# Redesigning a nanobody against a DUF222 domain protein

The target was a DUF222 domain-containing protein from Mycobacteriales.

Target sequence: MTLIMNKQLAWELADQLGADMSDEERTAVFVTLGSGDHTAAIHRLINIATKCRHSLPIGTAKRFHAWAHAHHLQDRYAQILARIEAACITEAGLMHEARDGVRATDL

Starting nanobody, numbered sequentially along the chain: QVQLAESGGGLVQPGGSLRLSCSASGGFFVFLDMGWYRQAPGKQRELVASIGSVDSSSTNYADSVKGRFTISRDNVEKRVYLEMNNLKPEDTAVYYCNAEYFGSNYWGQGTQVTVSS

Backbone model:
Amino acid sequence: MTLIMNKQLAWELADQLGADMSDEERTAVFVTLGSGDHTAAIHRLINIATKCRHSLPIGTAKRFHAWAHAHHLQDRYAQILARIEAACITEAGLMHEARDGVRATDL
Amino acid sequence: QVQLAESGGGLVQPGGSLRLSCSASGGFFVFLDMGWYRQAPGKQRELVASIGSVDSSSTNYADSVKGRFTISRDNVEKRVYLEMNNLKPEDTAVYYCNAEYFGSNYWGQGTQVTVSS
């Protein structure tokens, strides 16, 4: 079951990446969101996050992973998902004594 | 796709201690909710202890083991541990490592713990 709506993940990513998008990228993302093609919007936003080495909050990274799994897209995103896990392991090791907010690691 | 392997079981006298280890391979270990379950002969499998994914950092214990057992995880080595102290004959069971991700459950083959004089 796809508990996470494509729309919800797409808008969450857009909110996380707002400052990292160029005007051109922002236009393409919001045109894609406005057309209702949330899967395409997610793809665009993940590529932007990877290019900018943006650190997704760990909850967002977890929801992206769940989304990819639910849609059978693990192979398409294998490299990005591997980077997410490695970065999460590093972040968790650095923050195991402090629990004030957990941030997703760099993509 | 997550593969789990338990170790550390054995025979121990009442009052003794054991440490179970569960190694995980594949998948996103840091996003898994992990736990230990046990099943005695003729009984249903029951939760012993659970530890949440790295973003929740929660732990939970069955009332029967509180104060005696401690669950922990090592995200670098992709292992979950169960430290069992002050063991009692009623703790005798096969202990199973479990991982849960959005309703999917993964299980190890189990390790026997026997508490007998």
């Amino acid at each position: 079951m796809t508990l996470i709506m494509n729309k919800q993940l797409a808008w969450e990513l857009a909110d996380q990446l707002g400052a990292d998008m160029s005007d051109e990228e922002r236009t393409a993302v919001f045109v894609t969101l406005g057309s209702g093609d949330h899967t395409a919007a997610i793809h665009r936003l993940i590529n932007i996050a990877t290019k900018c080495r943006h650190s997704l909050p760990i909850g967002t990274a977890k929801r992206f992973h769940a989304w990819a799994h639910a849609h059978h897209l693990q192979d398409r995103y294998a490299q990005i998902l591997a980077r997410i896990e490695a970065a999460c392991i590093t972040e968790a090791g650095l923050m195991h004594e402090a629990r004030d907010g957990v941030r997703a690691t760099d993509l | 796709q997550v593969q789990l392997a338990e170790s550390g079981g054995g025979l121990v006298q009442p009052g003794g201690s054991l440490r179970l280890s569960c190694s995980a391979s594949g998948g996103f270990f840091v996003f898994l909710d992990m736990g230990w379950y046990r099943q005695a002969p003729g009984k249903q499998r029951e939760l012993v202890a659970s530890i949440g994914s790295v973003d929740s950092s929660s732990t939970n214990y069955a009332d029967s083991v509180k104060g005696r057992f401690t669950i922990s995880r090592d995200n670098v080595e992709k292992r979950v541990y169960l430290e069992m102290n002050n063991l009692k004959p009623e703790d005798t069971a096969v202990y199973y490592c479990n991982a849960e991700y959005f309703g999917s459950n993964y299980w190890g083959q189990g390790t026997q713990v026997t508490v007998s004089s």

All structures and binding outcomes here are computed predictions, not experimental measurements.

## 1. F31M/S57D

F31M/S57D changed CDR1 and CDR2 of the starting nanobody, which had no reliable pose to assign contacts from. The pair was predicted to be neutral and was not kept. M31 lay against target K62 and H65, and D57 formed a salt bridge with target R99, but plausible contacts alone brought no gain.

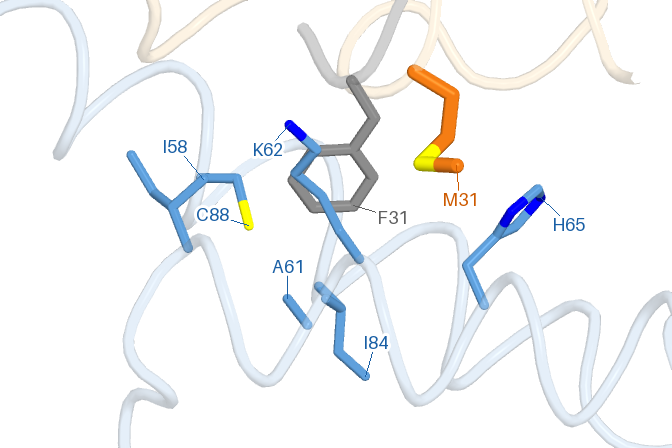
F31M near target K62 and H65, with the old side chain in gray, the new one in orange and target residues in blue. Only one of the repeated predictions is pictured each time, with dashes for its possible hydrogen bonds; the description keeps to bonds found in a majority of the models.

## 2. F28Q/F31V

F28Q/F31V replaced two CDR1 aromatics, again without known contacts. It was a poorer predicted binder than the start. The pose remained uncertain, so no contact explained the loss.

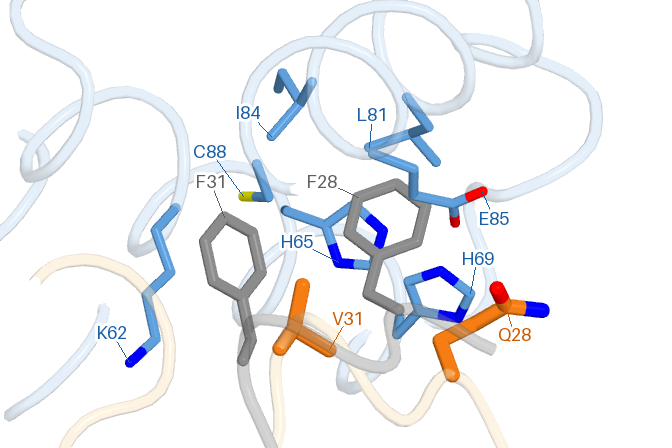
F28Q/F31V with target K62, H65, L81 and E85.

## 3. F31M/S53Q

F31M/S53Q paired the CDR1 methionine with a longer polar residue in CDR2, still on the unplaced starting design. It was predicted to improve binding greatly and became the incumbent. M31 rested on target K62 and H65, while Q53 hydrogen-bonded to K62. Glutamine's extra reach probably helped, though neither change was tested alone.

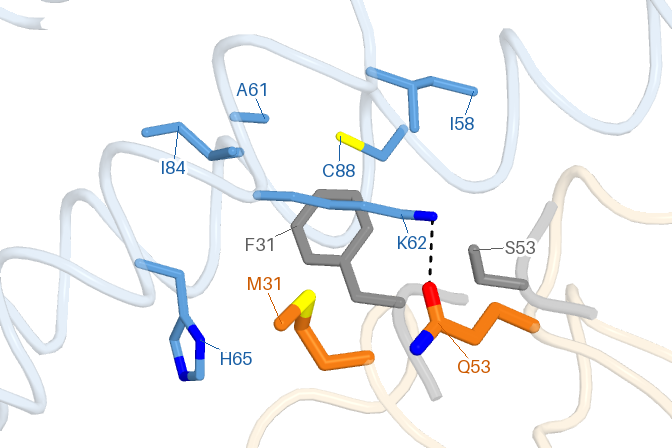
F31M/S53Q with target I58, K62 and H65.

## 4. F28I/Y101Q

Binder F28 had contacted target H65, L81 and E85, while Y101 in CDR3 lay against H65 and hydrogen-bonded to it and target Q74. F28I/Y101Q was predicted to be strongly deleterious. No reliable pose remained, perhaps because both rings flanking H65 were gone.

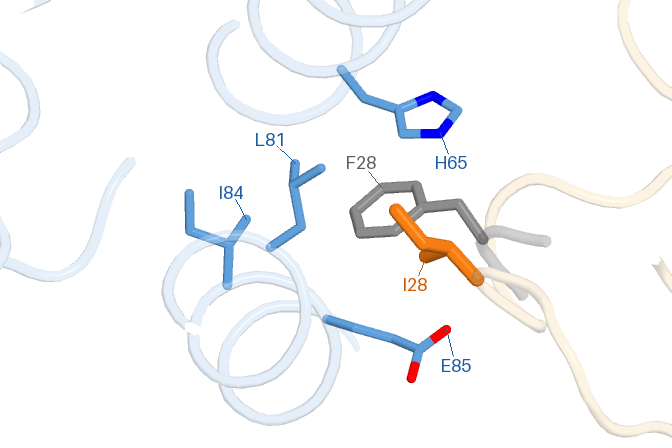
F28I, overlaid on the earlier pose, with target H65, L81, I84 and E85.

## 5. F28E/Y101F

F28E/Y101F changed the same neighbors of target H65, adding a charge and removing a hydroxyl. Predicted binding was severely impaired, and the nanobody could not be placed with confidence. Glutamate would likely suit neither the hydrophobic L81 nor the acidic E85 on the target.

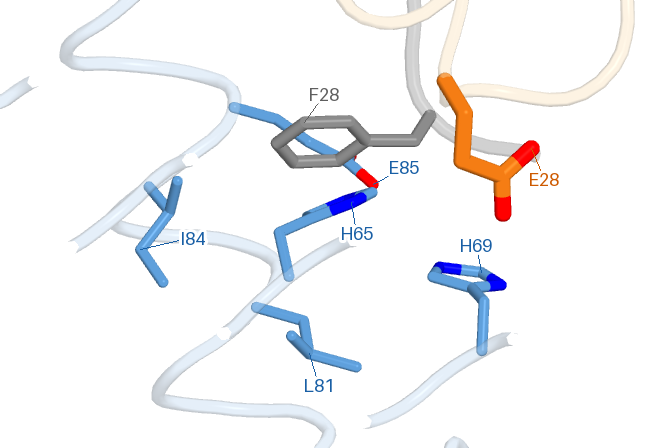
F28E with target H65, L81, I84 and E85.

## 6. V30W/D55S

Binder V30 in CDR1 had sat among target K62, E85 and C88, while D55 in CDR2 touched I58 and formed a salt bridge with K62. V30W/D55S was a poorer predicted binder.

W30 additionally reached target A61, H65 and I84, and its backbone bonded to E85. S55 retained I58 but offered K62 only a hydrogen bond. Binder V54 lost target A92 and H96, and Y101 shifted its packing from H65 to H69. The bulky ring may have displaced neighboring loops while the charge pair was lost.

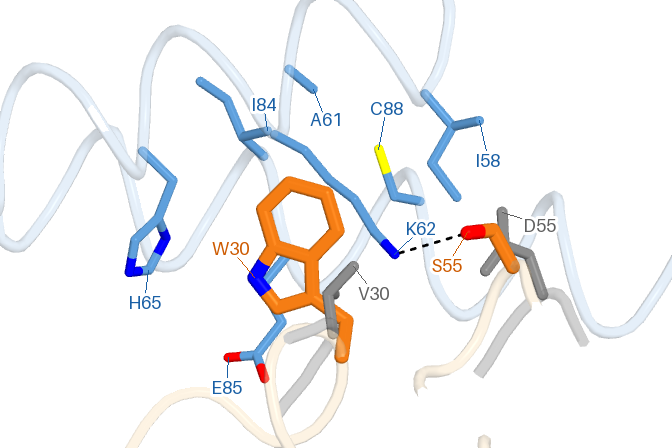
V30W/D55S with target I58, K62, H65, E85 and C88.

## 7. G27D/V30P

In CDR1, G27 had only grazed target E85, and V30 had contacted K62, E85 and C88. G27D/V30P was predicted to destabilize the complex sharply. The pose became uncertain. Aspartate may have repelled E85, or proline may have distorted the loop.

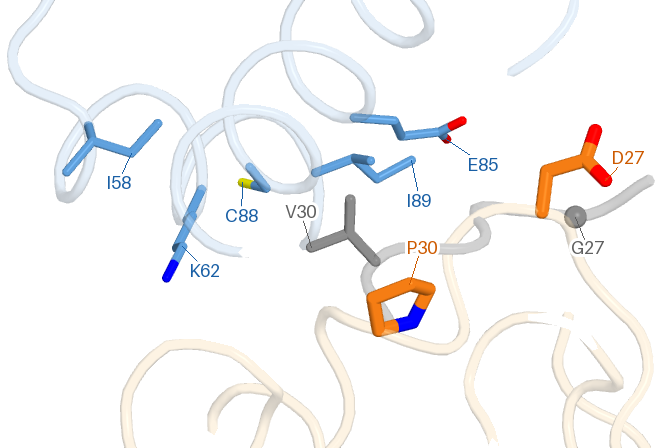
G27D/V30P with target K62, E85 and C88.

## 8. G27P/D55F

G27P/D55F replaced the glycine near target E85 and the aspartate paired with target K62. It was predicted to impair binding heavily, leaving no dependable pose. Phenylalanine cannot form that salt bridge, and proline cannot adopt many backbone angles open to glycine.

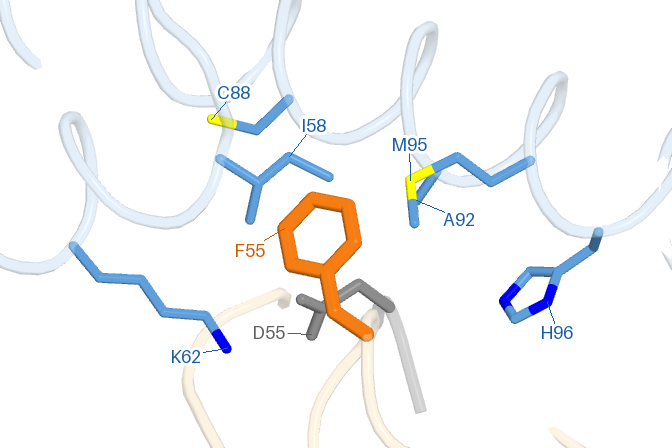
D55F, overlaid on the earlier pose, with target I58, K62 and A92.

## 9. V30K/Q53D

V30K/Q53D put charges at two binder positions that had contacted target K62. It was a much poorer predicted binder, without a settled pose. K30 may have repelled K62, while D53, despite its complementary charge, may have been too short to replace glutamine.

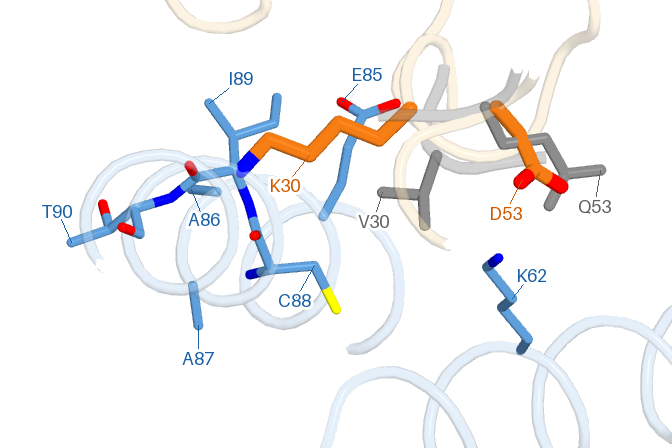
V30K/Q53D, overlaid on the earlier pose, with target K62, E85 and C88.

## 10. M31F/V54I

Binder M31 had rested on target K62 and H65, while V54 in CDR2 touched A92 and made a backbone hydrogen bond to H96. M31F/V54I was predicted to be highly deleterious. F31 kept the same partners and I54 added target I89, but the H96 bond disappeared and binder V30 lost K62 and C88. The extra bulk probably disturbed a close fit.

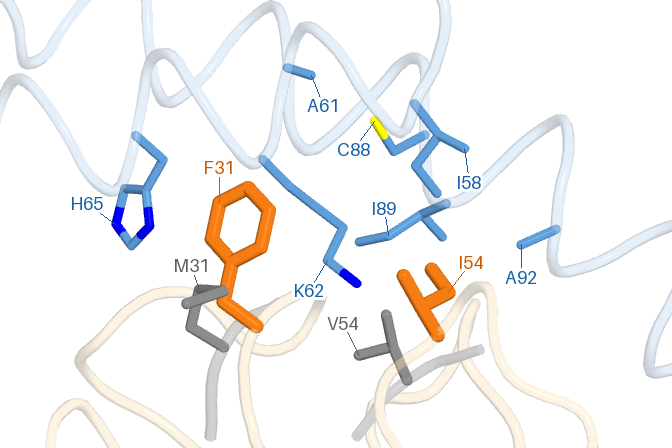
M31F/V54I with target K62, H65, I89 and A92.

## 11. D55T/Y101I

D55T/Y101I changed the binder's salt-bridge partner for target K62 and its ring beside target H65. Predicted binding was greatly impaired, and no convincing pose emerged. Losing the charge, the ring or Y101's hydrogen bonds could each have contributed.

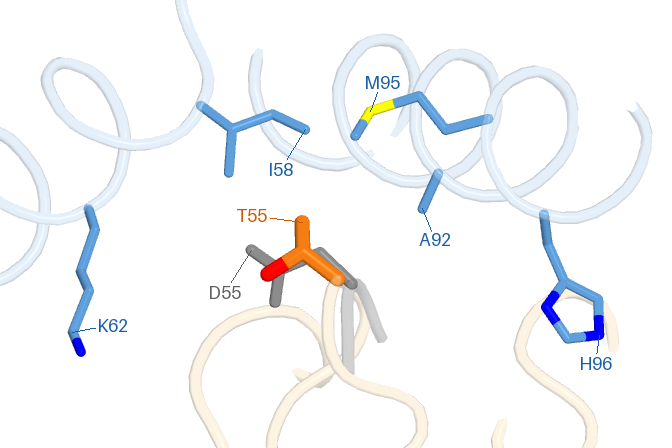
D55T with target I58, K62 and H96.

## 12. V30E/F102V

Binder V30 had contacted target K62, E85 and C88, and F102 in CDR3 had covered H65, A66 and H69. V30E/F102V was predicted to destabilize the complex substantially. The nanobody docked differently, with E30 against target I89 and V102 against K62, R63 and A66. A carboxylate may have been unwelcome in valine's place beside E85.

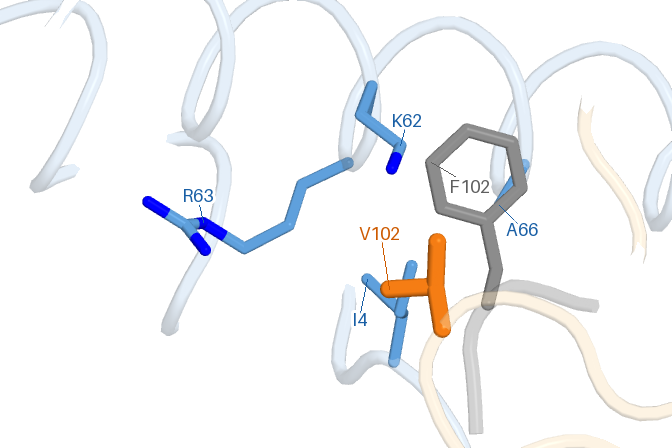
F102V, with the old binder overlaid on the new pose, near target K62, R63 and A66.

## 13. D55N/F102S

D55N/F102S neutralized the binder's aspartate at target K62 and removed the ring over H65, A66 and H69. This was a far poorer predicted binder, with no reliable placement. Giving up a charge pair and hydrophobic contact together was probably too costly.

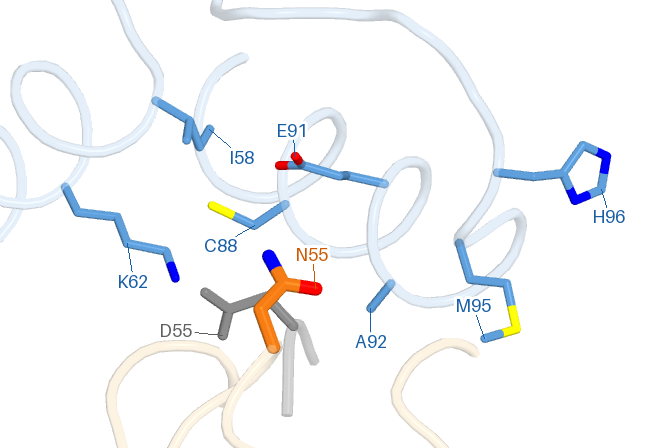
D55N with target I58, K62 and H96.

## 14. V54F/S56L

In CDR2, V54 had engaged target A92 and H96, and S56 had just brushed H96. V54F/S56L was predicted to impair binding markedly. F54 reached target I58, I89 and A92 but lost the H96 bond, and L56 found no consistent partner. As in step 10, binder V30 lost K62 and C88, suggesting that bulk at 54 could push CDR1 away.

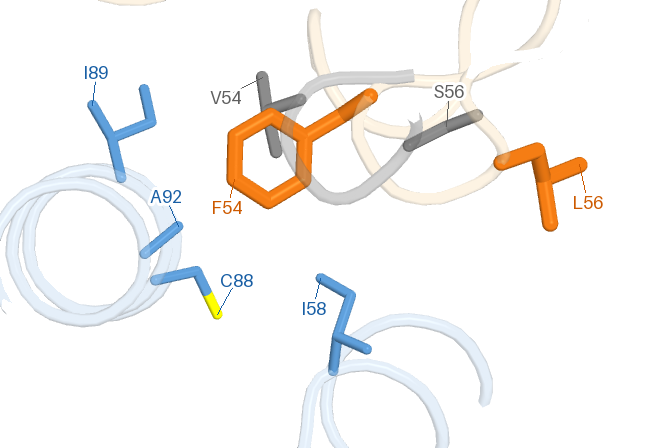
V54F/S56L with target I58, C88, I89 and A92.

## 15. D55N/S56D

D55N/S56D moved CDR2's negative charge from the position contacting target I58 and K62 to the one skimming H96. It was predicted to be strongly deleterious. N55 kept I58 and hydrogen-bonded to K62, D56 made no lasting contact, and binder V54 lost A92 and H96. The charge apparently needed to sit where it could reach K62.

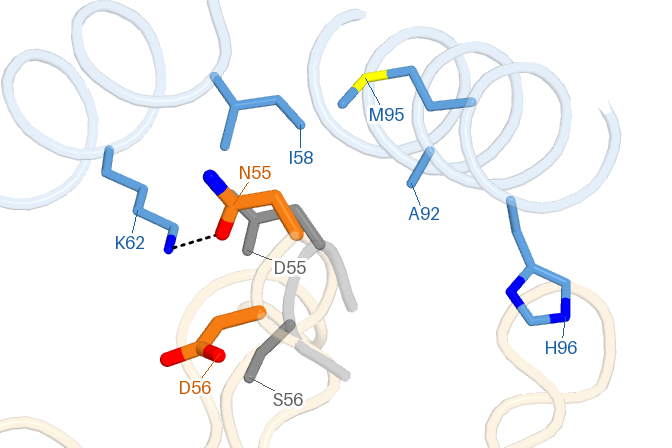
D55N/S56D with target I58, K62, A92 and H96.

## 16. V54I/Y101F

Binder V54 had contacted target A92 and H96, and Y101 had hydrogen-bonded to H65 and Q74. V54I/Y101F was a poorer predicted binder. I54 kept its contacts and added target C88 and I89, while F101 still lay against H65 but lost the hydrogen bonds. The missing hydroxyl was a plausible cause, although isoleucine may also have contributed.

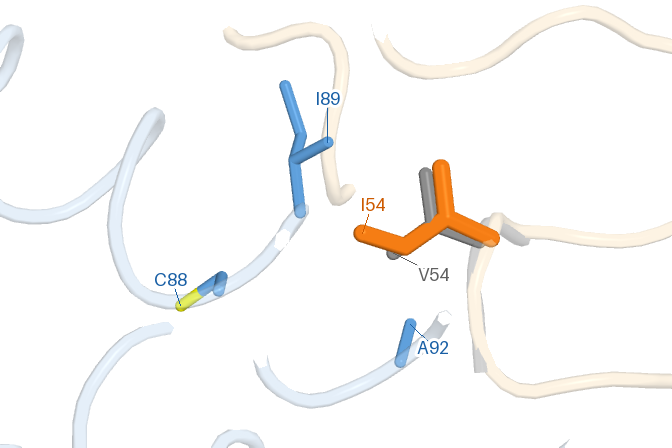
V54I with target C88, I89 and A92.

## 17. L32I/F102V

Binder L32 in CDR1 had no persistent target contact, whereas F102 spanned target H65, A66 and H69. L32I/F102V was predicted to improve binding and became the incumbent. I32 stayed off the target, V102 touched only H69, and binder S57 gained a hydrogen bond to target R99.

The loops may have settled more favorably, but the contacts did not show which change helped. Since V102 was tolerated here, V30E became the likelier cause of the loss in step 12.

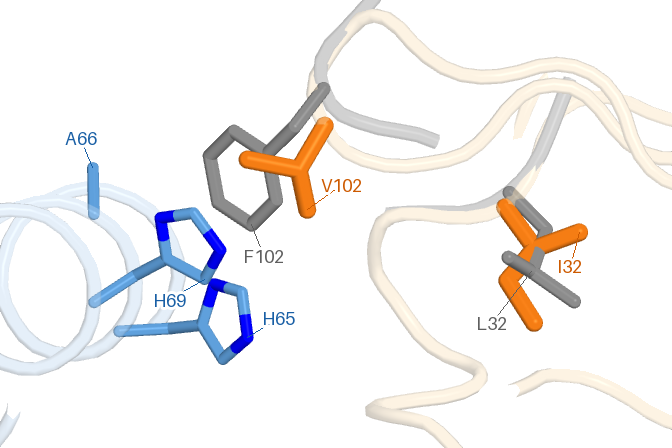
L32I/F102V with target H65, A66 and H69.

## 18. V54W/D55N

V54W/D55N changed the new incumbent's CDR2 where it had met target A92, H96, I58 and K62. It was predicted to destabilize the complex severely, and the pose was no longer reliable. Tryptophan probably crowded the site while asparagine gave up the salt bridge.

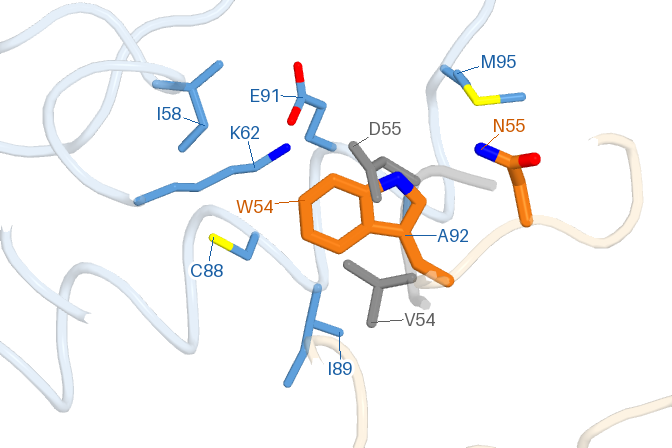
V54W/D55N with target I58, K62, I89 and A92.

## 19. F29R/D55Y

Binder F29 in CDR1 had lain against target E85 and I89, its backbone bonded to E85, while D55 paired with K62. F29R/D55Y was a much poorer predicted binder, with no trustworthy pose. Any attraction between arginine and E85 apparently failed to offset the lost ring and aspartate.

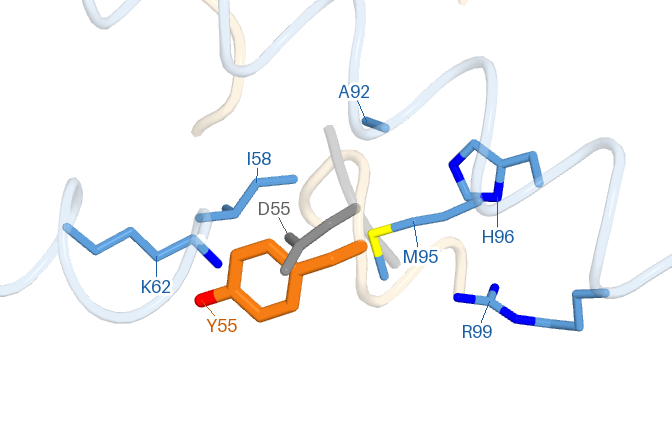
D55Y, overlaid on the earlier pose, with target I58, K62 and R99.

## The best design and what this target wants

The best design came from step 17 and carried F31M/L32I/S53Q/F102V. It was a far better predicted binder than the start, with a moderately confident interface.

Its sequence: QVQLAESGGGLVQPGGSLRLSCSASGGFFVMIDMGWYRQAPGKQRELVASIGQVDSSSTNYADSVKGRFTISRDNVEKRVYLEMNNLKPEDTAVYYCNAEYVGSNYWGQGTQVTVSS

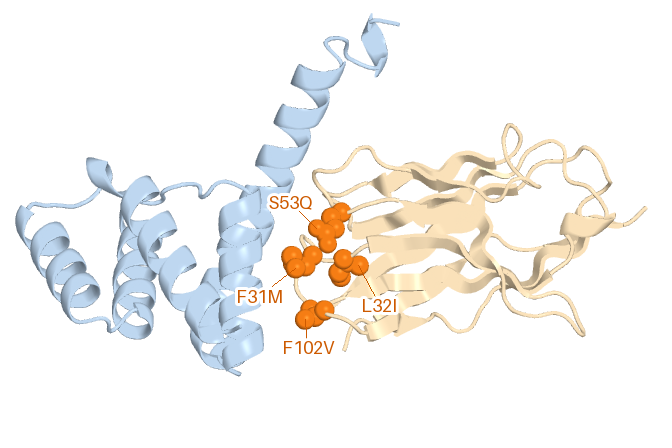
The whole final complex, with the target in pale blue, the binder in pale orange and side chains differing from the start as orange spheres.

The predictions favored a hydrophobic CDR1 against the target's helices: F28 on H65, L81, I84 and E85, F29 on E85 and I89, a compact V30 among K62, E85 and C88, and a flexible M31 on K62 and H65.

They also favored polar partners for the target's charges. Binder Q53 and D55 both engaged K62, S57 bonded to R99, and framework K78 formed a salt bridge with E85. Every variant that replaced D55 fared worse.

Elsewhere the preferred fit was a small V54 against target A92 with its backbone bonded to H96, a tyrosine at 101 offering H65 both ring and hydroxyl, and a valine at 102, which sufficed at H69.

The predictions argued against charges or proline in binder positions 27 to 30, extra bulk at 30 or 54, and losing the D55 charge or the Y101 hydroxyl. Because changes always came in pairs, these single-position preferences remained inferences.